# Mutating a minibinder against a Butyrivibrio cobalt transporter

## The surface and the starting design

The surface that this binder covered was helical: a patch of leucine, methionine and valine side chains, accompanied by aromatic rings and polar groups. It belonged to a cobalt transporter from Butyrivibrio, of which the sequence may represent a single domain. All structures and outcomes described here were computed, not measured.

Target sequence: MGHDHEHHHEHEHHHHDHEGGTPAEKLHALMNYMVTHNADHTHELEHLAEHVKESGNTEAYDLTMEAVRFYEQGNEVLKKALEKMDK

Starting binder, 69 residues: SQQQEERYKKILKNQLKIAEYLYNKLVKKGISDDIKELYKFIVKLAENAPPETGVAIIMALNLFLASLQ

Backbone model:
């Protein structure tokens, strides 16, 4: 099983032998992680856009906020897909 | 709105090329099977969606893949 080279499970803290095991459950968990992770990056991009606005470049700000809205739309669609995968 | 749909189809093709590029870089570095399955699932989801929705889905995938580089 591949644990014999480890001394006493000292690295097995990533090893969750049981509960997240099925491919569908792993895919669900990873999609949820992606949605949460992307929301954080989208907020960071929005924050960056505010700095661009403060520097006086309103055109770049408007374009960056358009990108933010697209990321928000994609994340929202993936949230809905995730809800339909609730099994 | 047929003109708008064709525009989004072109954008989707470009976004899919970006996704493939980012994915292949991760594969060369060694990625988990879970990331491989996510990539396949998200790409299929986008290709089966209306083009504008597909673009949004792949842009979200690309944001995530870029963060893993």
């Amino acid at each position: 099983m591949g644990h014999d080279h480890e001394h006493h499970h000292e690295h097995e803290h990533h090893h969750h032998d049981h509960e997240g095991g099925t491919p569908a459950e792993k895919l669900h968990a990873l999609m949820n992680y992606m949605v949460t992770h992307n929301a954080d990056h989208t907020h960071e991009l929005e924050h960056l856009a505010e700095h661009v606005k403060e520097s006086g470049n309103t055109e770049a700000y408007d374009l960056t906020m358009e990108a933010v809205r697209f990321y928000e739309q994609g994340n929202e669609v993936l949230k809905k897909a995730l809800e339909k995968m609730d099994k | 709105s047929q003109q708008q749909e064709e525009r989004y189809k072109k954008i989707l093709k470009n976004q899919l090329k970006i996704a493939e590029y980012l994915y292949n870089k991760l594969v060369k570095k060694g990625i988990s099977d879970d990331i491989k399955e996510l990539y396949k699932f998200i790409v299929k989801l986008a290709e089966n969606a209306p083009p504008e929705t597909g673009v949004a889905i792949i842009m979200a995938l690309n944001l995530f893949l870029a963060s893993l580089q």

Binder helix 2 laid L38, F41 and I42 on the hydrophobic patch formed by target L27, L30, M31, M34 and M85. Binder helix 3 ran from target V77 and Q73, past F70 and Y71, to N38 and H37. From helix 1, binder Y8 reached target F70. Each trial mutated the best design so far, and mutation names always refer to the binder.

## Trial 1: P50D + A56P

Binder P50 sat in a loop without steady target contact, while A56 in helix 3 rested against target Q73. Predicted binding under P50D + A56P was improved, and both mutations were kept.

D50 made no steady contact either, and P56 still met target Q73, so the contacts did not explain the gain. Proline may have stiffened the early part of helix 3, but neither mutation was tested alone.

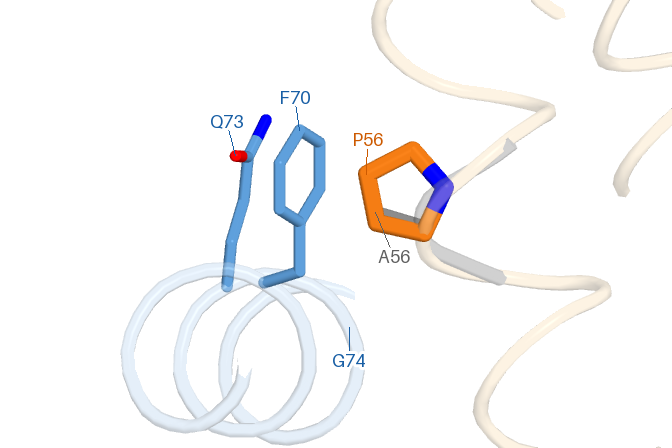
A56P beside target F70, Q73 and G74, with the old side chain gray, the new one orange and target residues blue. Throughout, dashed lines are the polar contacts of just the one model drawn; the text follows the consensus of the predictions, so the two can differ.

## Trial 2: L63S + S67Q

In helix 3, binder L63 lay against target N38 and Y71, and binder S67 hydrogen-bonded to target H37. Judged against the best design so far, this variant's predicted hold was far looser, and it was dropped.

No reliable bound arrangement emerged. Serine probably surrendered leucine's nonpolar packing, although the longer glutamine could also have disturbed the hydrogen bond.

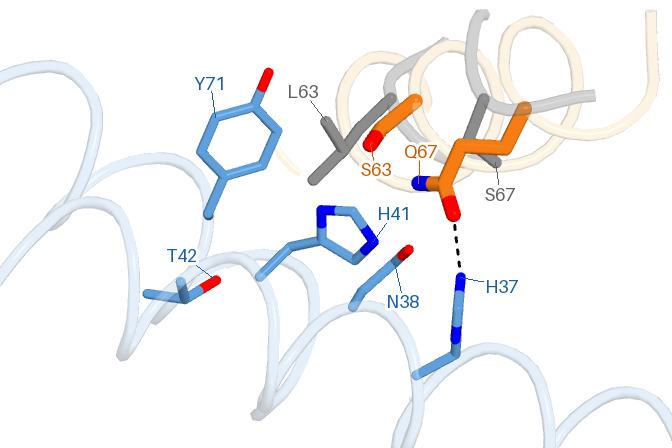
L63S + S67Q with target H37, N38, H41, T42 and Y71.

## Trial 3: N14K

Binder N14, in helix 1, had no lasting contact with the target. With N14K, predicted binding got better, and the mutation was carried forward.

K14 also lacked steady contact, but binder P56 now reached target F70. The benefit was presumably indirect: lysine favors helices more than asparagine does and may have steadied the fold.

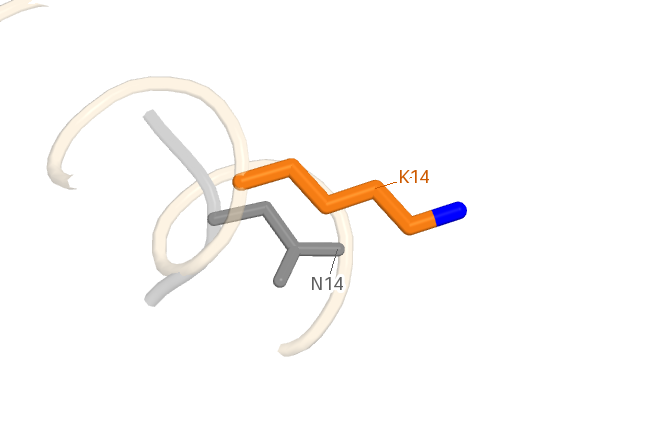
N14K, with no target residue near enough to be drawn.

## Trial 4: F64Y

The ring of binder F64, in helix 3, nestled against target Y33, M34 and H37. After F64Y, modelled binding deteriorated sharply, so phenylalanine stayed.

Y64 had the same partners, and binder A60 gained contact with target G74, so the contacts offered no explanation. One possibility is that the added hydroxyl was buried without a hydrogen bond to repay its loss of water.

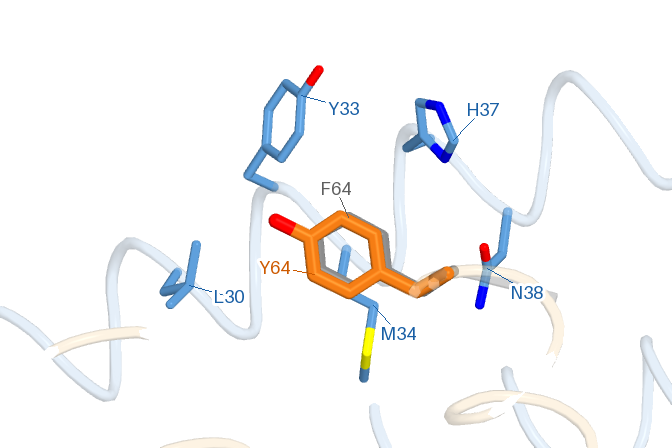
F64Y among target L30, Y33, M34, H37 and N38.

## Trial 5: F41V + F64Q

Binder F41 in helix 2 covered target L27, M31 and M85, while binder F64 covered target Y33, M34 and H37. The variant was predicted to perform far worse than the best design so far and was discarded.

It could not be placed on the target with confidence. Removing an aromatic ring from each main binding helix probably cost too much hydrophobic surface.

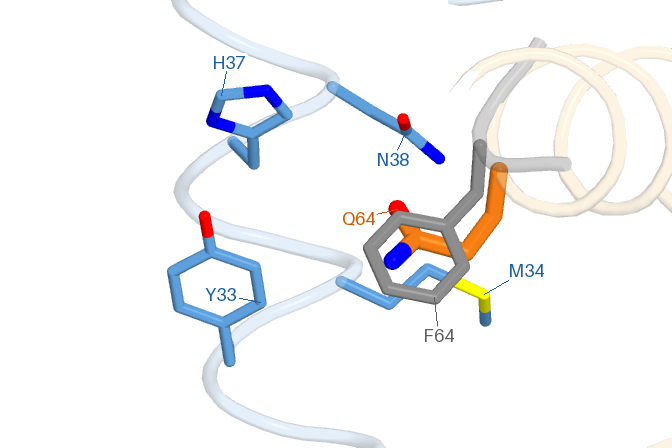
F64Q with target Y33, M34, H37 and N38.

## Trial 6: E37V + S67E

Binder E37 in helix 2 only grazed target L27, and binder S67 made its hydrogen bond to target H37. Predicted binding under E37V + S67E was impaired, and neither mutation was kept.

V37 settled against target L27, but E67 merely brushed target H37 and H41. The hydrogen bond disappeared, as did binder F64's contact with H37. Those losses may have outweighed the new packing.

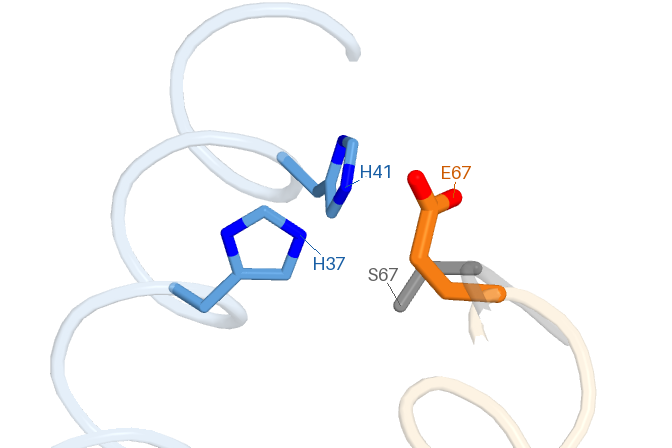
S67E next to target H37 and H41.

## Trial 7: A60Y

Binder A60, in the middle of helix 3, hydrogen-bonded through its backbone to target N38. Compared with the best design so far, the A60Y variant's computed hold was much looser, so alanine remained.

Y60 kept that bond, touched target M34, V35, N38, Y71, G74, N75 and L78, and hydrogen-bonded to N75 and the V35 backbone. Meanwhile, binder Y8 lost target F70. The bulky ring probably wedged into a place where the helices needed to approach closely. More contacts need not mean a better fit.

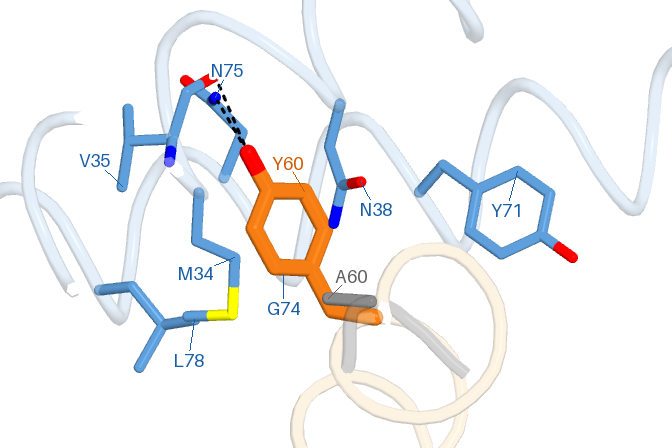
A60Y amid target M34, V35, N38, Y71, G74, N75 and L78.

## Trial 8: L38A + M59E

Binder L38 in helix 2 sat among target L27, L30, M31 and M34, and binder M59 in helix 3 lay across target F70 and Y71. With L38A + M59E, predicted binding got far worse, and the pair was rejected.

The modelled complex was too uncertain to assign contacts. Alanine probably left a gap, while glutamate brought a charge to an aromatic surface, and either could have been costly.

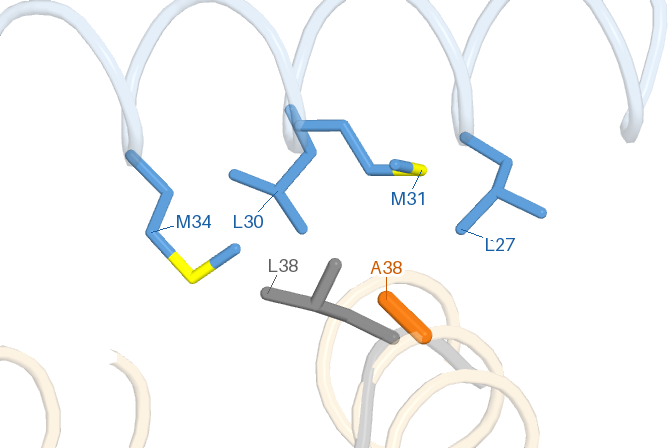
L38A, overlaid on the earlier design's pose, with target L27, L30, M31 and M34.

## Trial 9: P56K + M59A

Along helix 3, binder P56 touched target F70 and Q73, and binder M59 touched target F70 and Y71. Computed binding deteriorated greatly after P56K + M59A, and the variant was set aside.

K56 contacted and hydrogen-bonded to target Q73, while A59 retained only F70. Binder A60, F64 and S67 gained contacts with target G74, N38 and H41, respectively, but binder Y8 lost F70. The additions apparently could not compensate for losing proline's rigidity, methionine's reach, or both.

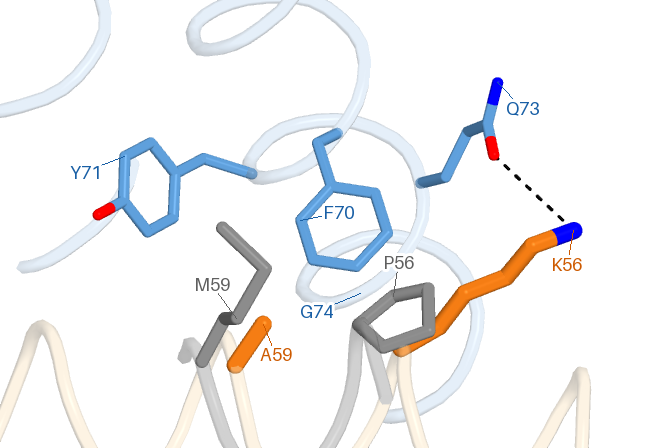
P56K + M59A facing target F70, Y71, Q73 and G74.

## Trial 10: E37S + I57F

Binder E37 skimmed target L27, and binder I57 in helix 3 leaned on target V77. In the prediction, this variant performed much worse than the best design so far, which stayed unchanged.

No dependable pose was obtained. Phenylalanine may have been too large for isoleucine's place, or serine may have weakened helix 2.

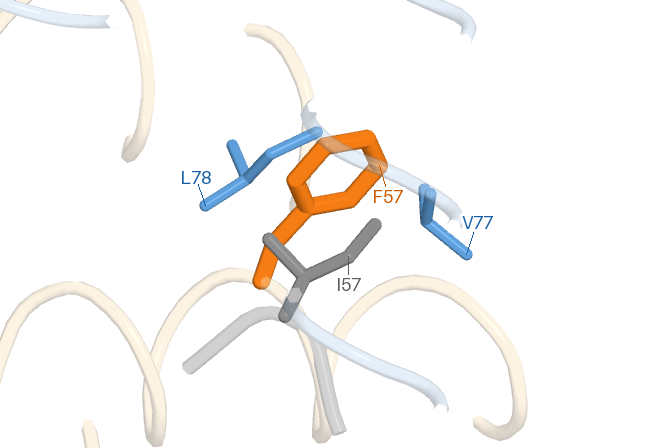
I57F near target V77 and L78.

## Trial 11: N48S + L61M

Binder N48 in helix 2 had no consistent target contact, and L61 in helix 3 scarcely reached target M34. Predicted binding under N48S + L61M was improved, and this became the best design so far.

S48 still lacked a steady partner, whereas M61 now rested against target M34. Binder P56 lost target F70. The longer, flexible methionine plausibly filled a gap, although a contribution from N48S could not be excluded.

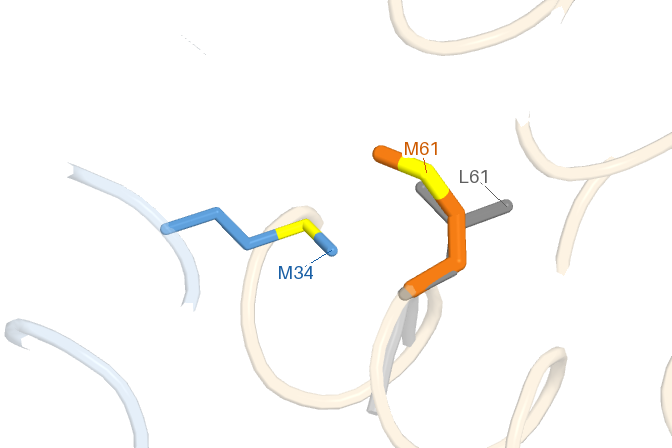
L61M beside target M34.

## Trial 12: I35E + M61F

Binder I35 in helix 2 now touched target L30 only lightly, and binder M61 met target M34. Judged against the best design so far, the variant's predicted hold was looser, and it was not retained.

E35 still grazed L30 and F61 still met M34, but binder I42 and S67 lost their packing against target M31 and H37, respectively. The rigid ring may have shifted the helices, or glutamate may have suited the nonpolar edge poorly.

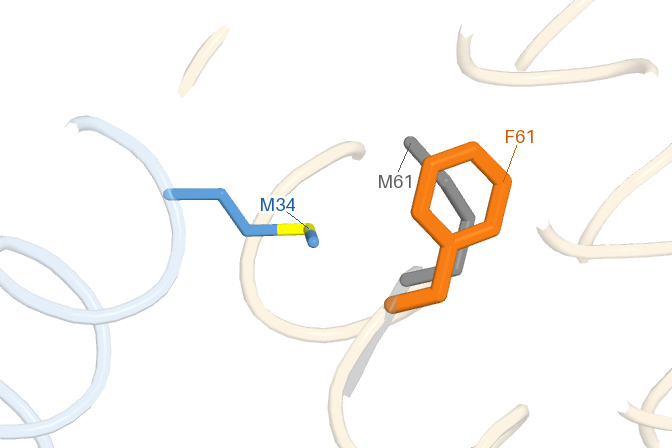
M61F beside target M34.

## Trial 13: P56W + A60L

Binder P56 rested on target Q73, and the backbone of binder A60 bonded to target N38. With P56W + A60L, modelled binding got much worse, and both mutations were dropped.

The binder's placement became uncertain. Enlarging residues on successive helical turns probably caused crowding, consistent with A60Y.

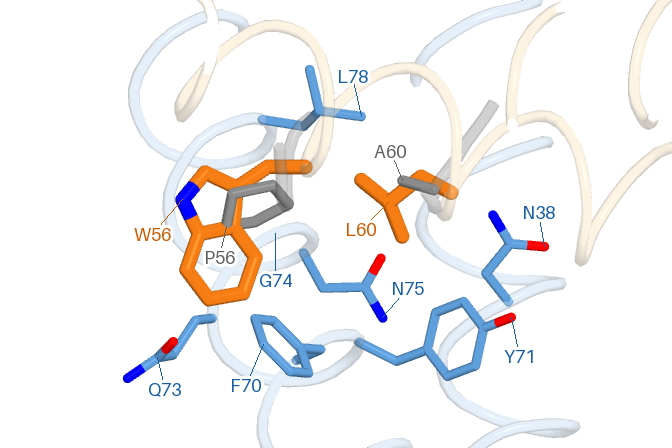
P56W + A60L with target N38, F70, Y71, Q73, G74, N75 and L78.

## Trial 14: L38V

At this stage, binder L38 contacted target L27, L30 and M31. Predicted binding deteriorated severely after L38V, so leucine stayed.

V38 touched those residues and M34 too, while binder I42 lost target M31. Valine is shorter, branches close to the backbone and favors helices less, so it may have filled the patch less snugly.

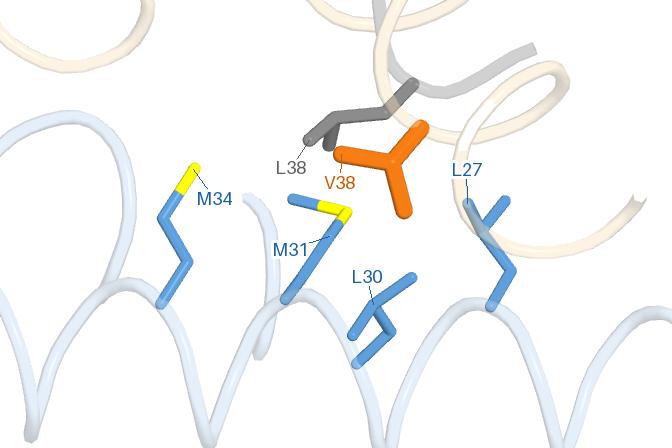
L38V against target L27, L30, M31 and M34.

## Trial 15: F41V + L63Y

Binder F41 spanned target L27, M31 and M85, and binder L63 met target N38, H41 and Y71. The variant was computed to perform far worse than the best design so far and was rejected.

V41 kept only L27. Y63 added target T42 and a hydrogen bond to the backbone of target H41, while binder M61 lost target M34. Reduced coverage at binder position 41 was a likely cause, though tyrosine may also have displaced helix 3.

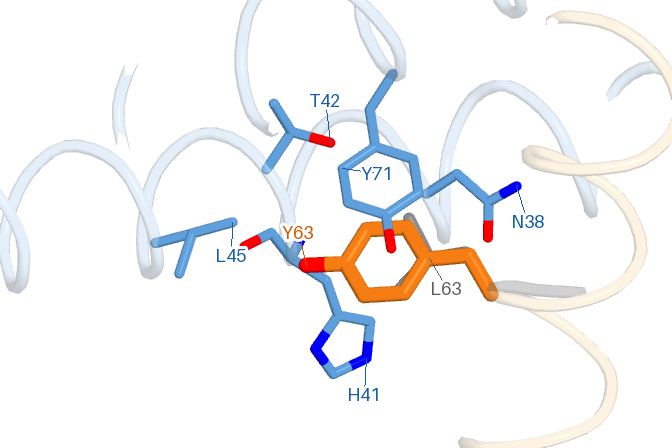
L63Y with target N38, H41, T42, L45 and Y71.

## Trial 16: P56K

Binder P56, lying against target Q73, was now mutated alone. Predicted binding under P56K was greatly impaired, and proline was retained.

K56 touched target F70 and Q73 and hydrogen-bonded to the latter. However, binder I42, M61 and S67 lost packing against target M31, M34 and H37, respectively. Accommodating a long side chain here may have unsettled the wider interface.

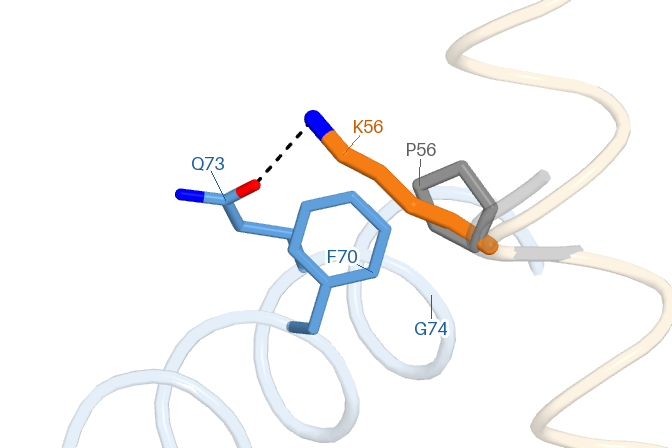
P56K near target F70, Q73 and G74.

## Trial 17: F41A

Binder F41 bridged target L27, M31 and M85. Relative to the best design so far, the F41A variant's modelled hold was far looser, and it was discarded.

Like valine before it, A41 reached only L27. This single mutation supported the inference that the position needed a large hydrophobic side chain to cover target M31 and M85.

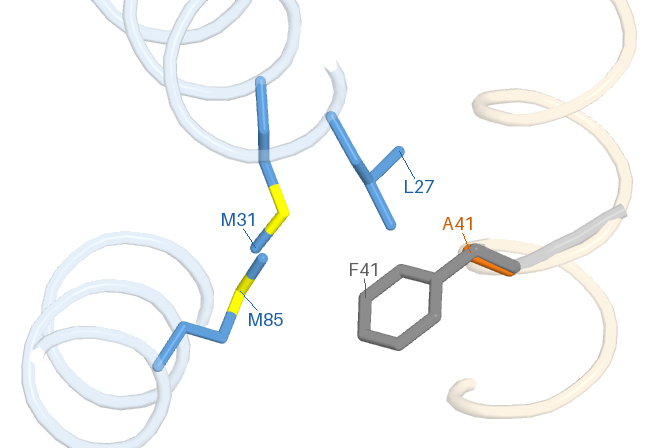
F41A with target L27, M31 and M85.

## Trial 18: M59A

Binder M59 stretched over target F70 and Y71. With M59A alone, predicted binding got far worse, so methionine remained.

A59 hardly reached either ring. Methionine's flexible, sulfur-containing chain suits aromatic surfaces, and a methyl group was probably too short to replace it.

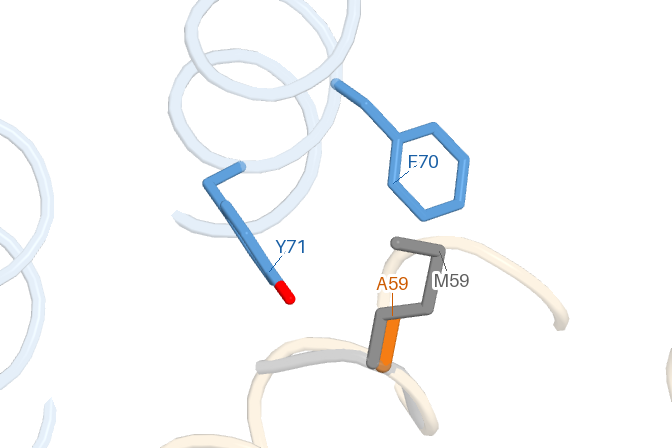
M59A facing target F70 and Y71.

## The final design

The best design overall came from trial 11 and carried N14K + N48S + P50D + A56P + L61M. It was predicted to bind far better than the start, with a confidently modelled interface.

Final sequence: SQQQEERYKKILKKQLKIAEYLYNKLVKKGISDDIKELYKFIVKLAESADPETGVPIIMAMNLFLASLQ

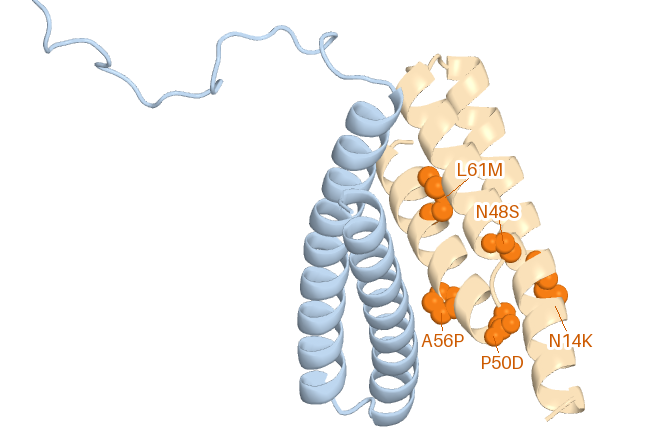
The final complex, with the target pale blue, the binder pale orange and side chains that differ from the start as orange spheres.

## What this target wanted from a binder

On helix 2, the predictions favored leucine at 38 and phenylalanine at 41, which together with I42 covered the target's leucine and methionine patch. On helix 3, they favored methionine at 59 against target F70 and Y71, and phenylalanine at 64 against target Y33, M34 and H37. They also favored compact residues at binder positions 56 and 60: proline by target Q73 and alanine by target N38.

Paired mutations gave less certain support to binder I57, M61 and L63 for nonpolar packing, and to S67 for its hydrogen bond to target H37. Away from the interface, lysine was preferred to asparagine at 14.

The predictions argued against shrinking binder residues 38, 41 or 59, putting long or bulky side chains at 56 or 60, and adding polarity at 64. New hydrogen bonds did not rescue variants that disturbed this pattern of large hydrophobic and compact side chains.